# Reshaping a minibinder on the FAD-binding domain of a toluate dioxygenase component

Let's begin with the surface our binder covers. It belongs to the FAD-binding FR-type domain of the toluate 1,2-dioxygenase electron transfer component from Pseudomonas putida. Part of it is built from strands, where leucines lie close to charged side chains. The rest is loops, offering aromatic rings, small residues and exposed backbone.

Here is the target: QAGYQAAISNVRQLSESTIALSIKSASLNQLAFLPGQYVNLQVPGSDQTRAYSFSSLQKDGEVSFLIRKLPGGLMSSFLTSLAKVGDSVSLAGPLGAFYLR

And here is the starting design, an 85-residue helical minibinder: SEERKRVLRQRKRAIVEDFGALGGPPKILSTNVAILVDLILDDRVERSTRYAARDNLRRVARAYPDPALRALIAEAVAYLDAAPD

The two are predicted to dock like this:
């Protein structure tokens, strides 16, 4: 729905299988979302996107995601090999209409 | 205990399968829940990260009143609260 540009603010391996990605931009202060909603993140250097649910509340224009490491995966390869703090990422969201069951 | 972990992993897999069959937002939610449960069950993960995962799961349980999802979350929270292995 809405598109944003943000910069990587942190990449941290939480376990052998899980990376935490944080991104930051002043424009993300306007991002409102519910638990379980997600965004499509563009994989830097590619026109492909991947969907990730927020793992944090938005604070000071920063949001975080948990990303499962996948052998040969474009996003996980980028995050483990190429990503630097300050790298630009594009995202679209929030998406998802999953509220109550 | 290892038995409690096994039961939790089994319930996690059932949630992922059930929500995964629905696709879209339910599938994405269950993937995130599964990651959070895995962090809670992994003794090599920093304690503060495991506690943050617990807090995140509590927010999910408040927002989504699905009984099986809430049961999984309640057991994962209780596992972490009871004592380190």
């Amino acid at each position: 729905q809405a598109g944003y540009q943000a910069a990587i603010s942190n990449v941290r391996q939480l376990s052998e299988s899980t990376i935490a990605l944080s991104i930051k931009s002043a424009s993300l202060n306007q991002l409102a979302f519910l638990p379980g909603q997600y965004v499509n993140l563009q994989v830097p250097g590619s026109d492909q996107t991947r969907a990730y649910s927020f793992s944090s509340l938005q604070k000071d224009g920063e949001v975080s995601f948990l990303i499962r490491k996948l052998p040969g995966g474009l996003m996980s390869s980028f995050l483990t090999s190429l990503a630097k703090v300050g790298d630009s990422v594009s995202l679209a969201g929030p998406l998802g209409a999953f509220y109550l069951r | 205990s290892e038995e409690r972990k096994r039961v939790l992993r089994q319930r996690k897999r059932a949630i992922v399968e059930d929500f995964g069959a629905l696709g879209g937002p339910p599938k994405i939610l269950s993937t995130n829940v599964a990651i959070l449960v895995d962090l809670i069950l992994d003794d090599r993960v920093e304690r503060s990260t495991r506690y943050a995962a617990r807090d995140n799961l509590r927010r999910v349980a408040r927002a989504y009143p699905d009984p099986a999802l809430r049961a999984l979350i309640a057991e994962a929270v209780a596992y972490l609260d009871a004592a380190p292995d």

Every structure you will hear about is computed, and the effect of each mutation is inferred from the modelled interface, with nothing measured. Each round mutates the best design so far, which I call the reference, and is compared with it.

## Helix 2 and its neighbours

Round 1 pairs I35->W with A63->I. The binder's I35, on helix 2, rests against the target's L66 and R68, while A63, on helix 3, meets the target's P35. Binding is predicted to worsen greatly. The variant has no reliable placement on the target. Both replacements add bulk, so crowding is plausible, but we cannot say at which site.

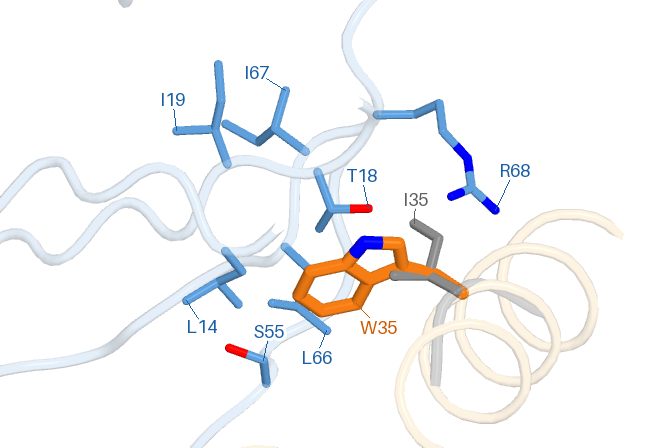
I35->W, laid onto the earlier design's pose, near target T18, L66 and R68, with the old side chain gray, the new one orange and the target's residues blue. Each close-up shows one of several predicted models, with close polar atoms joined by dashes; a bond that most other predictions lack is treated as absent in the text.

Round 2 tries L29->Y, at a helix 2 leucine that just grazes the target's G36. Predicted affinity is lower than the reference's. The tyrosine only brushes G36 and F98, and the binder's Y64 loses its contact with G36. Perhaps the ring disturbs a neighbour without finding good packing of its own.

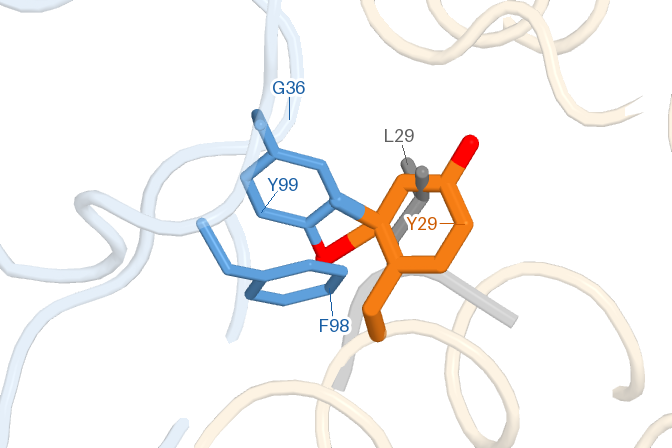
L29->Y with target G36, F98 and Y99.

Round 3 combines L29->F, at that same position, with T49->M on helix 3, where the threonine lies against the target's L14. The modelled interface is likely worse than the reference's, and the pose becomes uncertain. Two aromatic rings at position 29 have now accompanied a decline, although the methionine could contribute here.

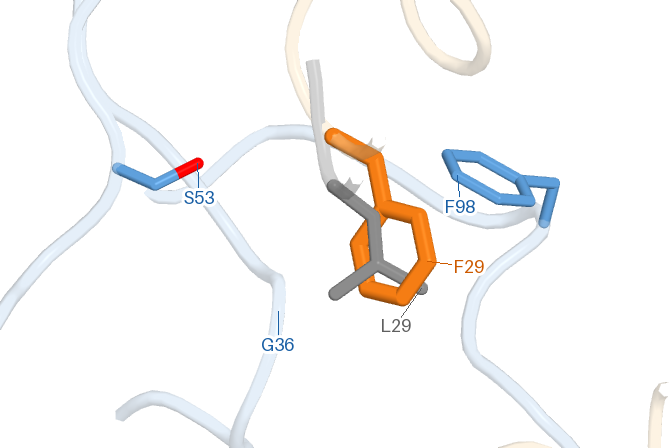
L29->F with target G36, S53 and F98.

## The charged edge and the binder's loops

In round 4 we have D38->A and E46->D. The binder's D38, on helix 2, forms a salt bridge with the target's R68, and its loop residue E46 forms another with R12. The predicted consequence is much weaker binding, with no dependable pose. Alanine removes one charge and aspartate shortens the reach of the other, so either bridge, or both, may be at stake.

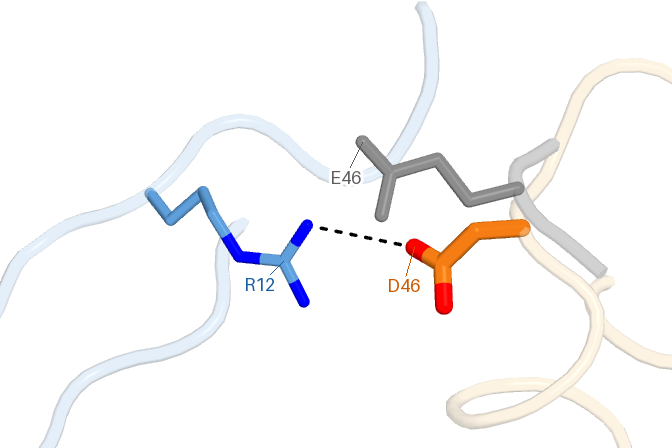
E46->D with target R12.

Round 5 is D42->I, in the loop after helix 2, where the aspartate has only a glancing contact with the target's S15. Computed affinity falls, and the binder cannot be placed with confidence. So faint a contact does not explain this. Aspartate often stabilizes turns, and a branched, greasy side chain may suit this loop poorly.

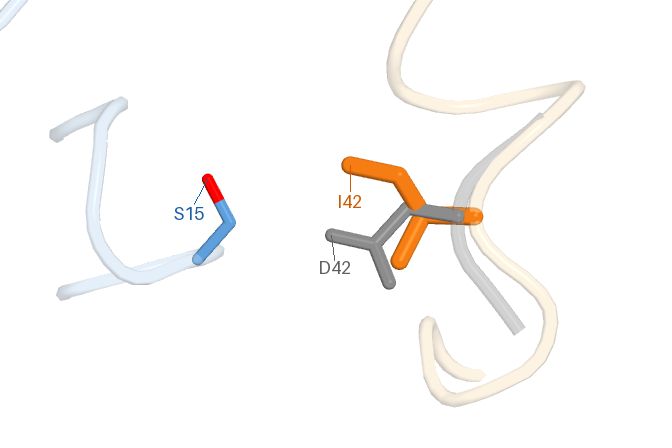
D42->I with target S15.

Round 6 brings P25->K and Y64->V. The binder's P25, early in helix 2, sits against the target's Y38 and G96, and its loop residue Y64 covers G36, F98 and Y99. The predicted interface is likely about as good as the reference's. The lysine keeps only G96, the valine skims Y99, and the binder's P65 leaves the target's L100. The contacts do not explain why these losses cost so little. We keep the reference.

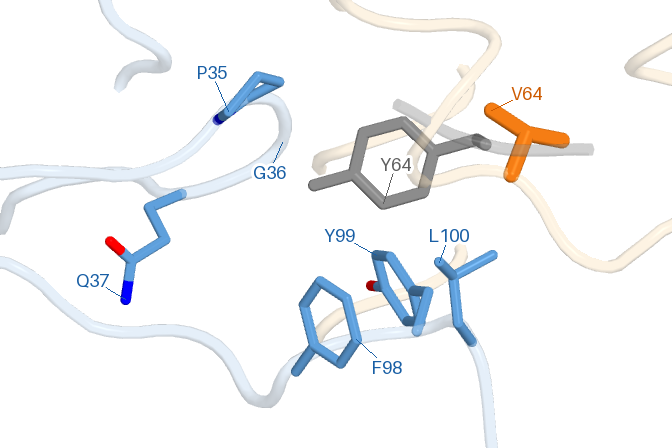
Y64->V with target G36, F98, Y99 and L100.

## Packing along the helices

Round 7 joins L22->W to I35->Q. The binder's L22, on helix 1, has no consistent contact with the target, while I35 lies on the target's L66 and R68. Binding is predicted to worsen, and no trustworthy pose emerges. Isoleucine may fit this spot better than either a bulky or a polar substitute, but neither was tried alone.

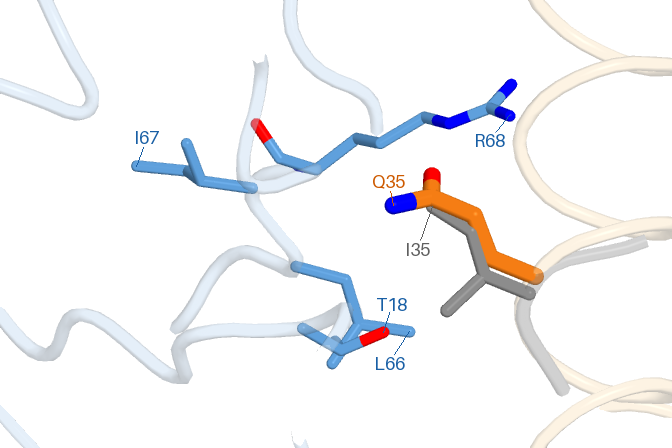
I35->Q with target T18, L66 and R68.

Round 8 makes L39->F and R59->K. The binder's L39, on helix 2, nestles against the target's L14 and T18, and R59, on helix 3, lightly brushes P35, S55 and L57. Predicted affinity is far lower, and the placement is unresolved. The ring might be too large for the leucine's niche, or lysine might miss something arginine supplies. This pair cannot tell us which.

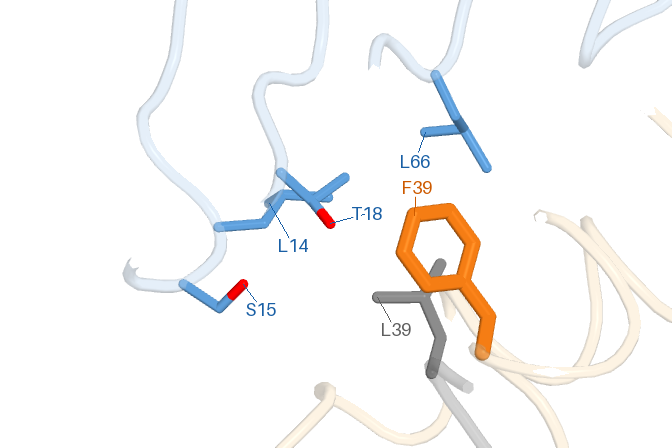
L39->F with target L14, T18 and L66.

Round 9 tries D66->V, in the loop after helix 3, where the aspartate makes a marginal contact with the target's R101. The modelled interface is likely on a par with the reference's. The valine settles against the target's L100, perhaps trading a weak charge attraction for a small hydrophobic contact. The mutation is not carried forward.

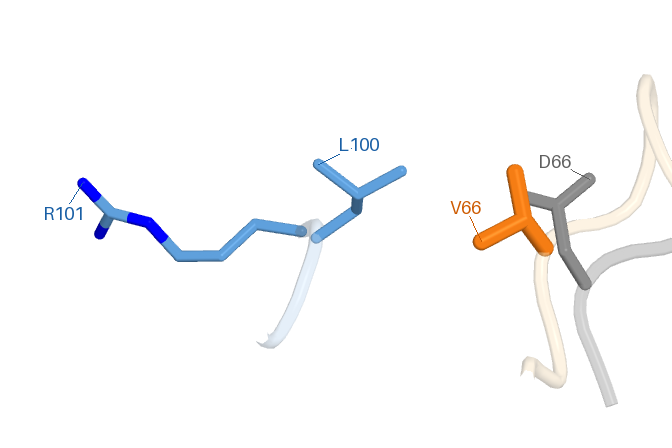
D66->V with target L100 and R101.

## Polar contacts across the site

Round 10 is N56->R. This helix 3 asparagine hydrogen-bonds to the backbone of the target's S55. Binding is predicted to hold. The arginine bonds to the backbone of F54 instead and leans on S55. Meanwhile the binder's K12 comes near the target's R68, a like charge, and P65 loses the target's L100. Gains and costs may cancel, and the reference stands.

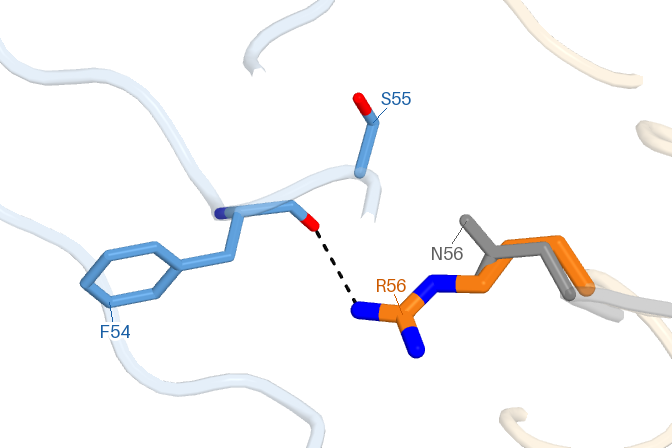
N56->R with target F54 and S55.

Round 11 applies D38->E and E46->N to the binder's salt-bridge partners for the target's R68 and R12. Computed affinity is far lower, with no convincing pose. This time position 38 keeps its charge but lengthens, while position 46 becomes shorter and neutral. Together with round 4, this suggests that reach as well as charge may matter, though the two positions remain entangled.

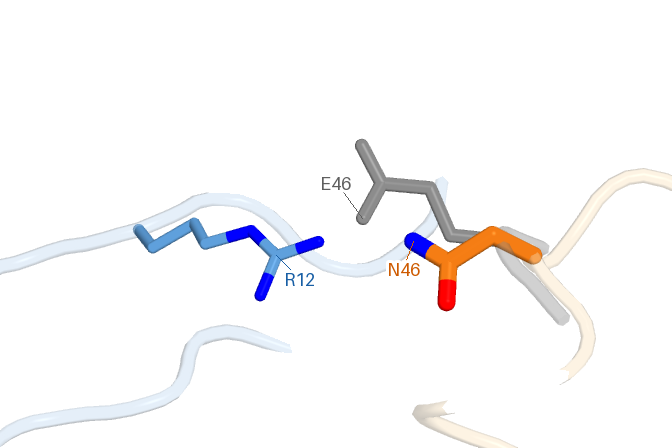
E46->N with target R12.

Round 12 combines P26->E with D66->N. The binder's P26, on helix 2, makes no lasting target contact, and D66 grazes the target's R101. The predicted interface is likely better, so both mutations enter the reference. The glutamate lies along R101 and forms a salt bridge with it, while the asparagine still only grazes it. The binder's Y64 and P65 lose their contacts with Y99 and L100, respectively. The new bridge is a tempting explanation, but neither mutation is isolated.

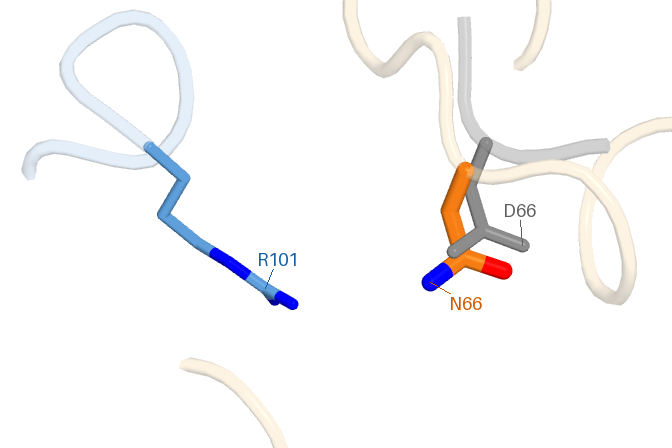
D66->N with target R101.

## Facing the target's loops

Round 13 tries P25->I. In this reference, the proline touches the target's Y38, G96 and F98. Binding is predicted to weaken. Isoleucine keeps Y38 and G96 but misses F98, although the binder's Y64 regains Y99. Proline's compact ring may fit better here. Still, lysine was tolerated alongside Y64->V in an earlier background, so proline does not look indispensable.

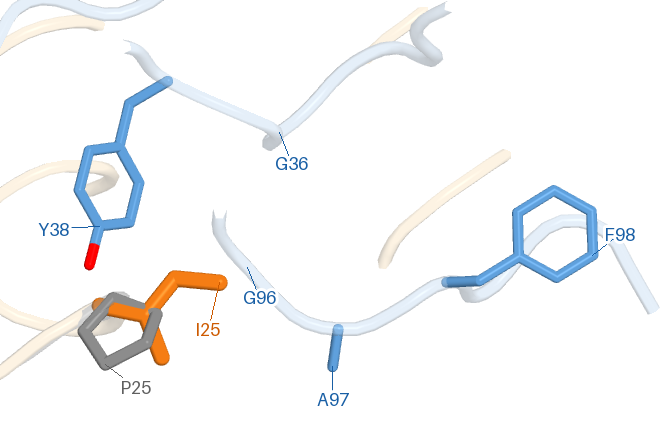
P25->I with target Y38, G96 and F98.

Round 14 is N56->H, replacing the asparagine that rests on the target's S55 and bonds to its backbone. Predicted affinity is far higher, and this becomes the reference. Histidine bonds to the backbone of F54 and stays against S55. Elsewhere, the binder's L39 gains the target's L66, and V60 gains P35. Arginine reached the same backbone without benefit, so that bond alone is an unlikely explanation. A compact, largely neutral ring may let the helices seat more closely.

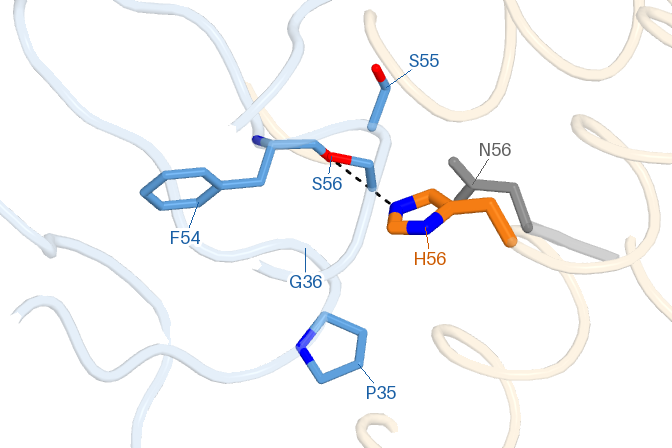
N56->H with target P35, F54 and S55.

Round 15 makes R59->F, at an arginine that now lies against the target's P35 and L57. The modelled interface is likely far worse. Phenylalanine keeps both contacts, but the binder's L29 loses G36, and L39 loses T18 and L66. A rigid ring on helix 3 may shift the binder enough to loosen helix 2. Notice that a mutation can preserve its own contacts and still do harm.

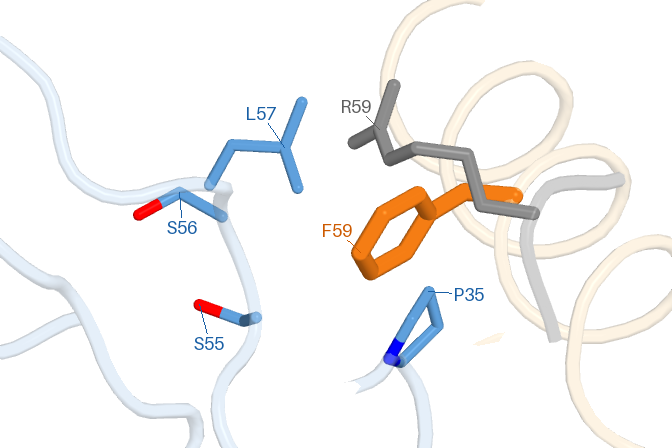
R59->F with target P35 and L57.

## The strands and their rim

Round 16 is N32->H, on helix 2, where the asparagine sits against the target's S53. Binding is predicted to stay about the same. Histidine keeps S53, adds S55 and hydrogen-bonds to the backbone of F54. The binder's H56 already reaches that backbone, so a second partner may add little. We leave this mutation behind.

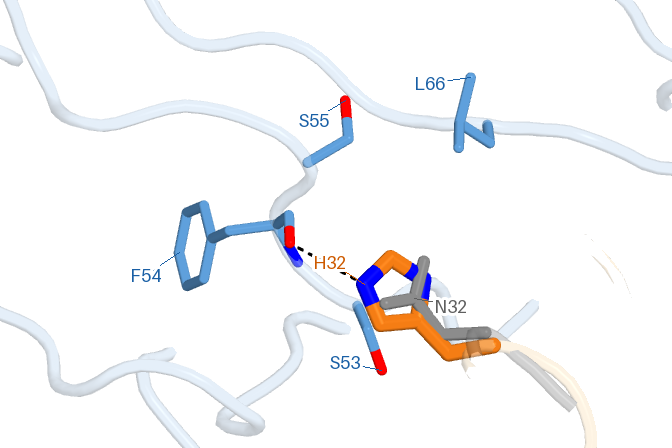
N32->H with target S53, F54 and S55.

Round 17 tries L36->E, at a helix 2 leucine in contact with the target's L66. Computed affinity is higher, and the glutamate joins the reference. It still lies against L66, presumably through its methylene groups, and shows no new salt bridge. The binder's Y64 recovers the target's Y99, while L29 loses G36 and V60 loses P35. These contacts do not readily explain the gain.

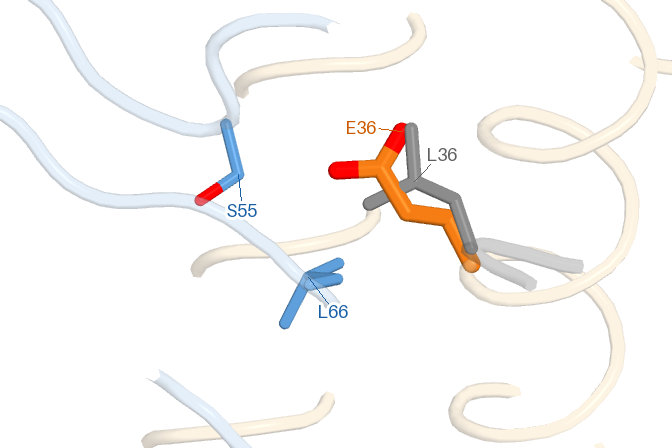
L36->E with target S55 and L66.

Round 18 is R44->Q, at a binder loop arginine that forms a salt bridge with the target's E16. The predicted interface is likely equal to the reference's. Glutamine finds no regular partner, the binder's E26 and L29 lose the target's L100, and Y64 loses G36. The bridge may be worth little because water competes well for exposed charges. The reference keeps its arginine.

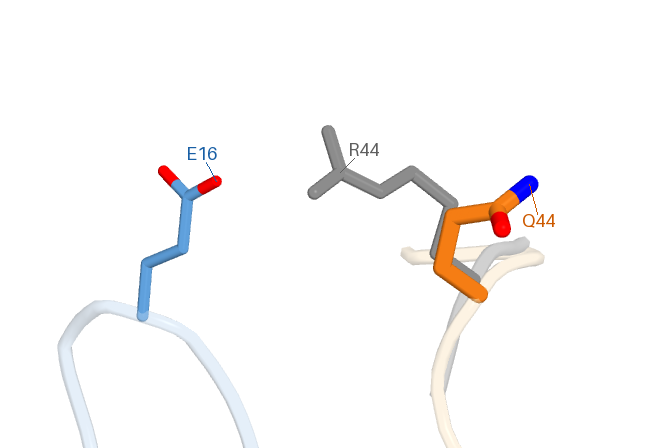
R44->Q with target E16.

## The whole interface

The best design comes from round 17 and carries P26->E, L36->E, N56->H and D66->N. It is predicted to bind far better than the starting design, and its modelled interface is confident.

Its sequence is: SEERKRVLRQRKRAIVEDFGALGGPEKILSTNVAIEVDLILDDRVERSTRYAARDHLRRVARAYPNPALRALIAEAVAYLDAAPD

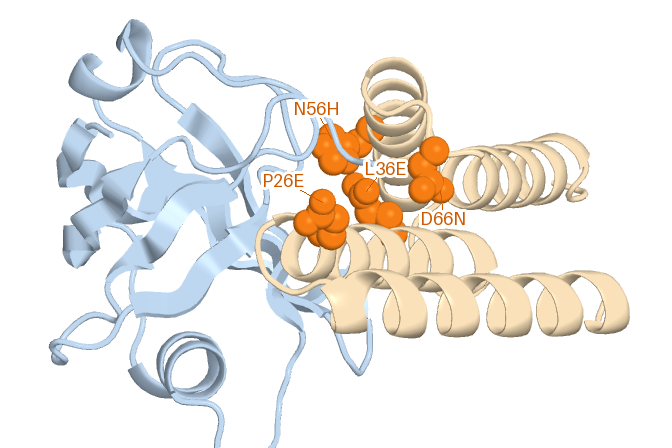
The whole final complex, with the target pale blue, the binder pale orange and the side chains that differ from the start as orange spheres.

So what does this target want? On its strands, the predictions favor medium-sized aliphatic side chains, with the binder's I35 and L39 over the target's L14, T18 and L66. Beside them, they favor keeping aspartate at binder position 38 for R68 and glutamate at 46 for R12. All four positions were changed only in double mutants, so their individual importance is uncertain.

The strongest single preference is histidine at binder position 56, facing the target's F54 backbone and S55. The predictions also favor glutamate over leucine at 36, and arginine over phenylalanine at 59, beside the target's P35 and L57. Glutamate at 26 and asparagine at 66 are favored as a pair, although in the final model E26 rests on the target's L100 and the R101 bridge is no longer evident.

The binder's P25 covers the target's Y38 and G96, and Y64 spreads across the loops, bonding to the backbones of P35 and A97. Even so, an earlier design tolerated replacing both together, and positions 32 and 44 also accept some change. What the predictions warn against is an aromatic ring at binder position 29 or 59, isoleucine at 25 or 42, and altering the two acids at 38 and 46 together.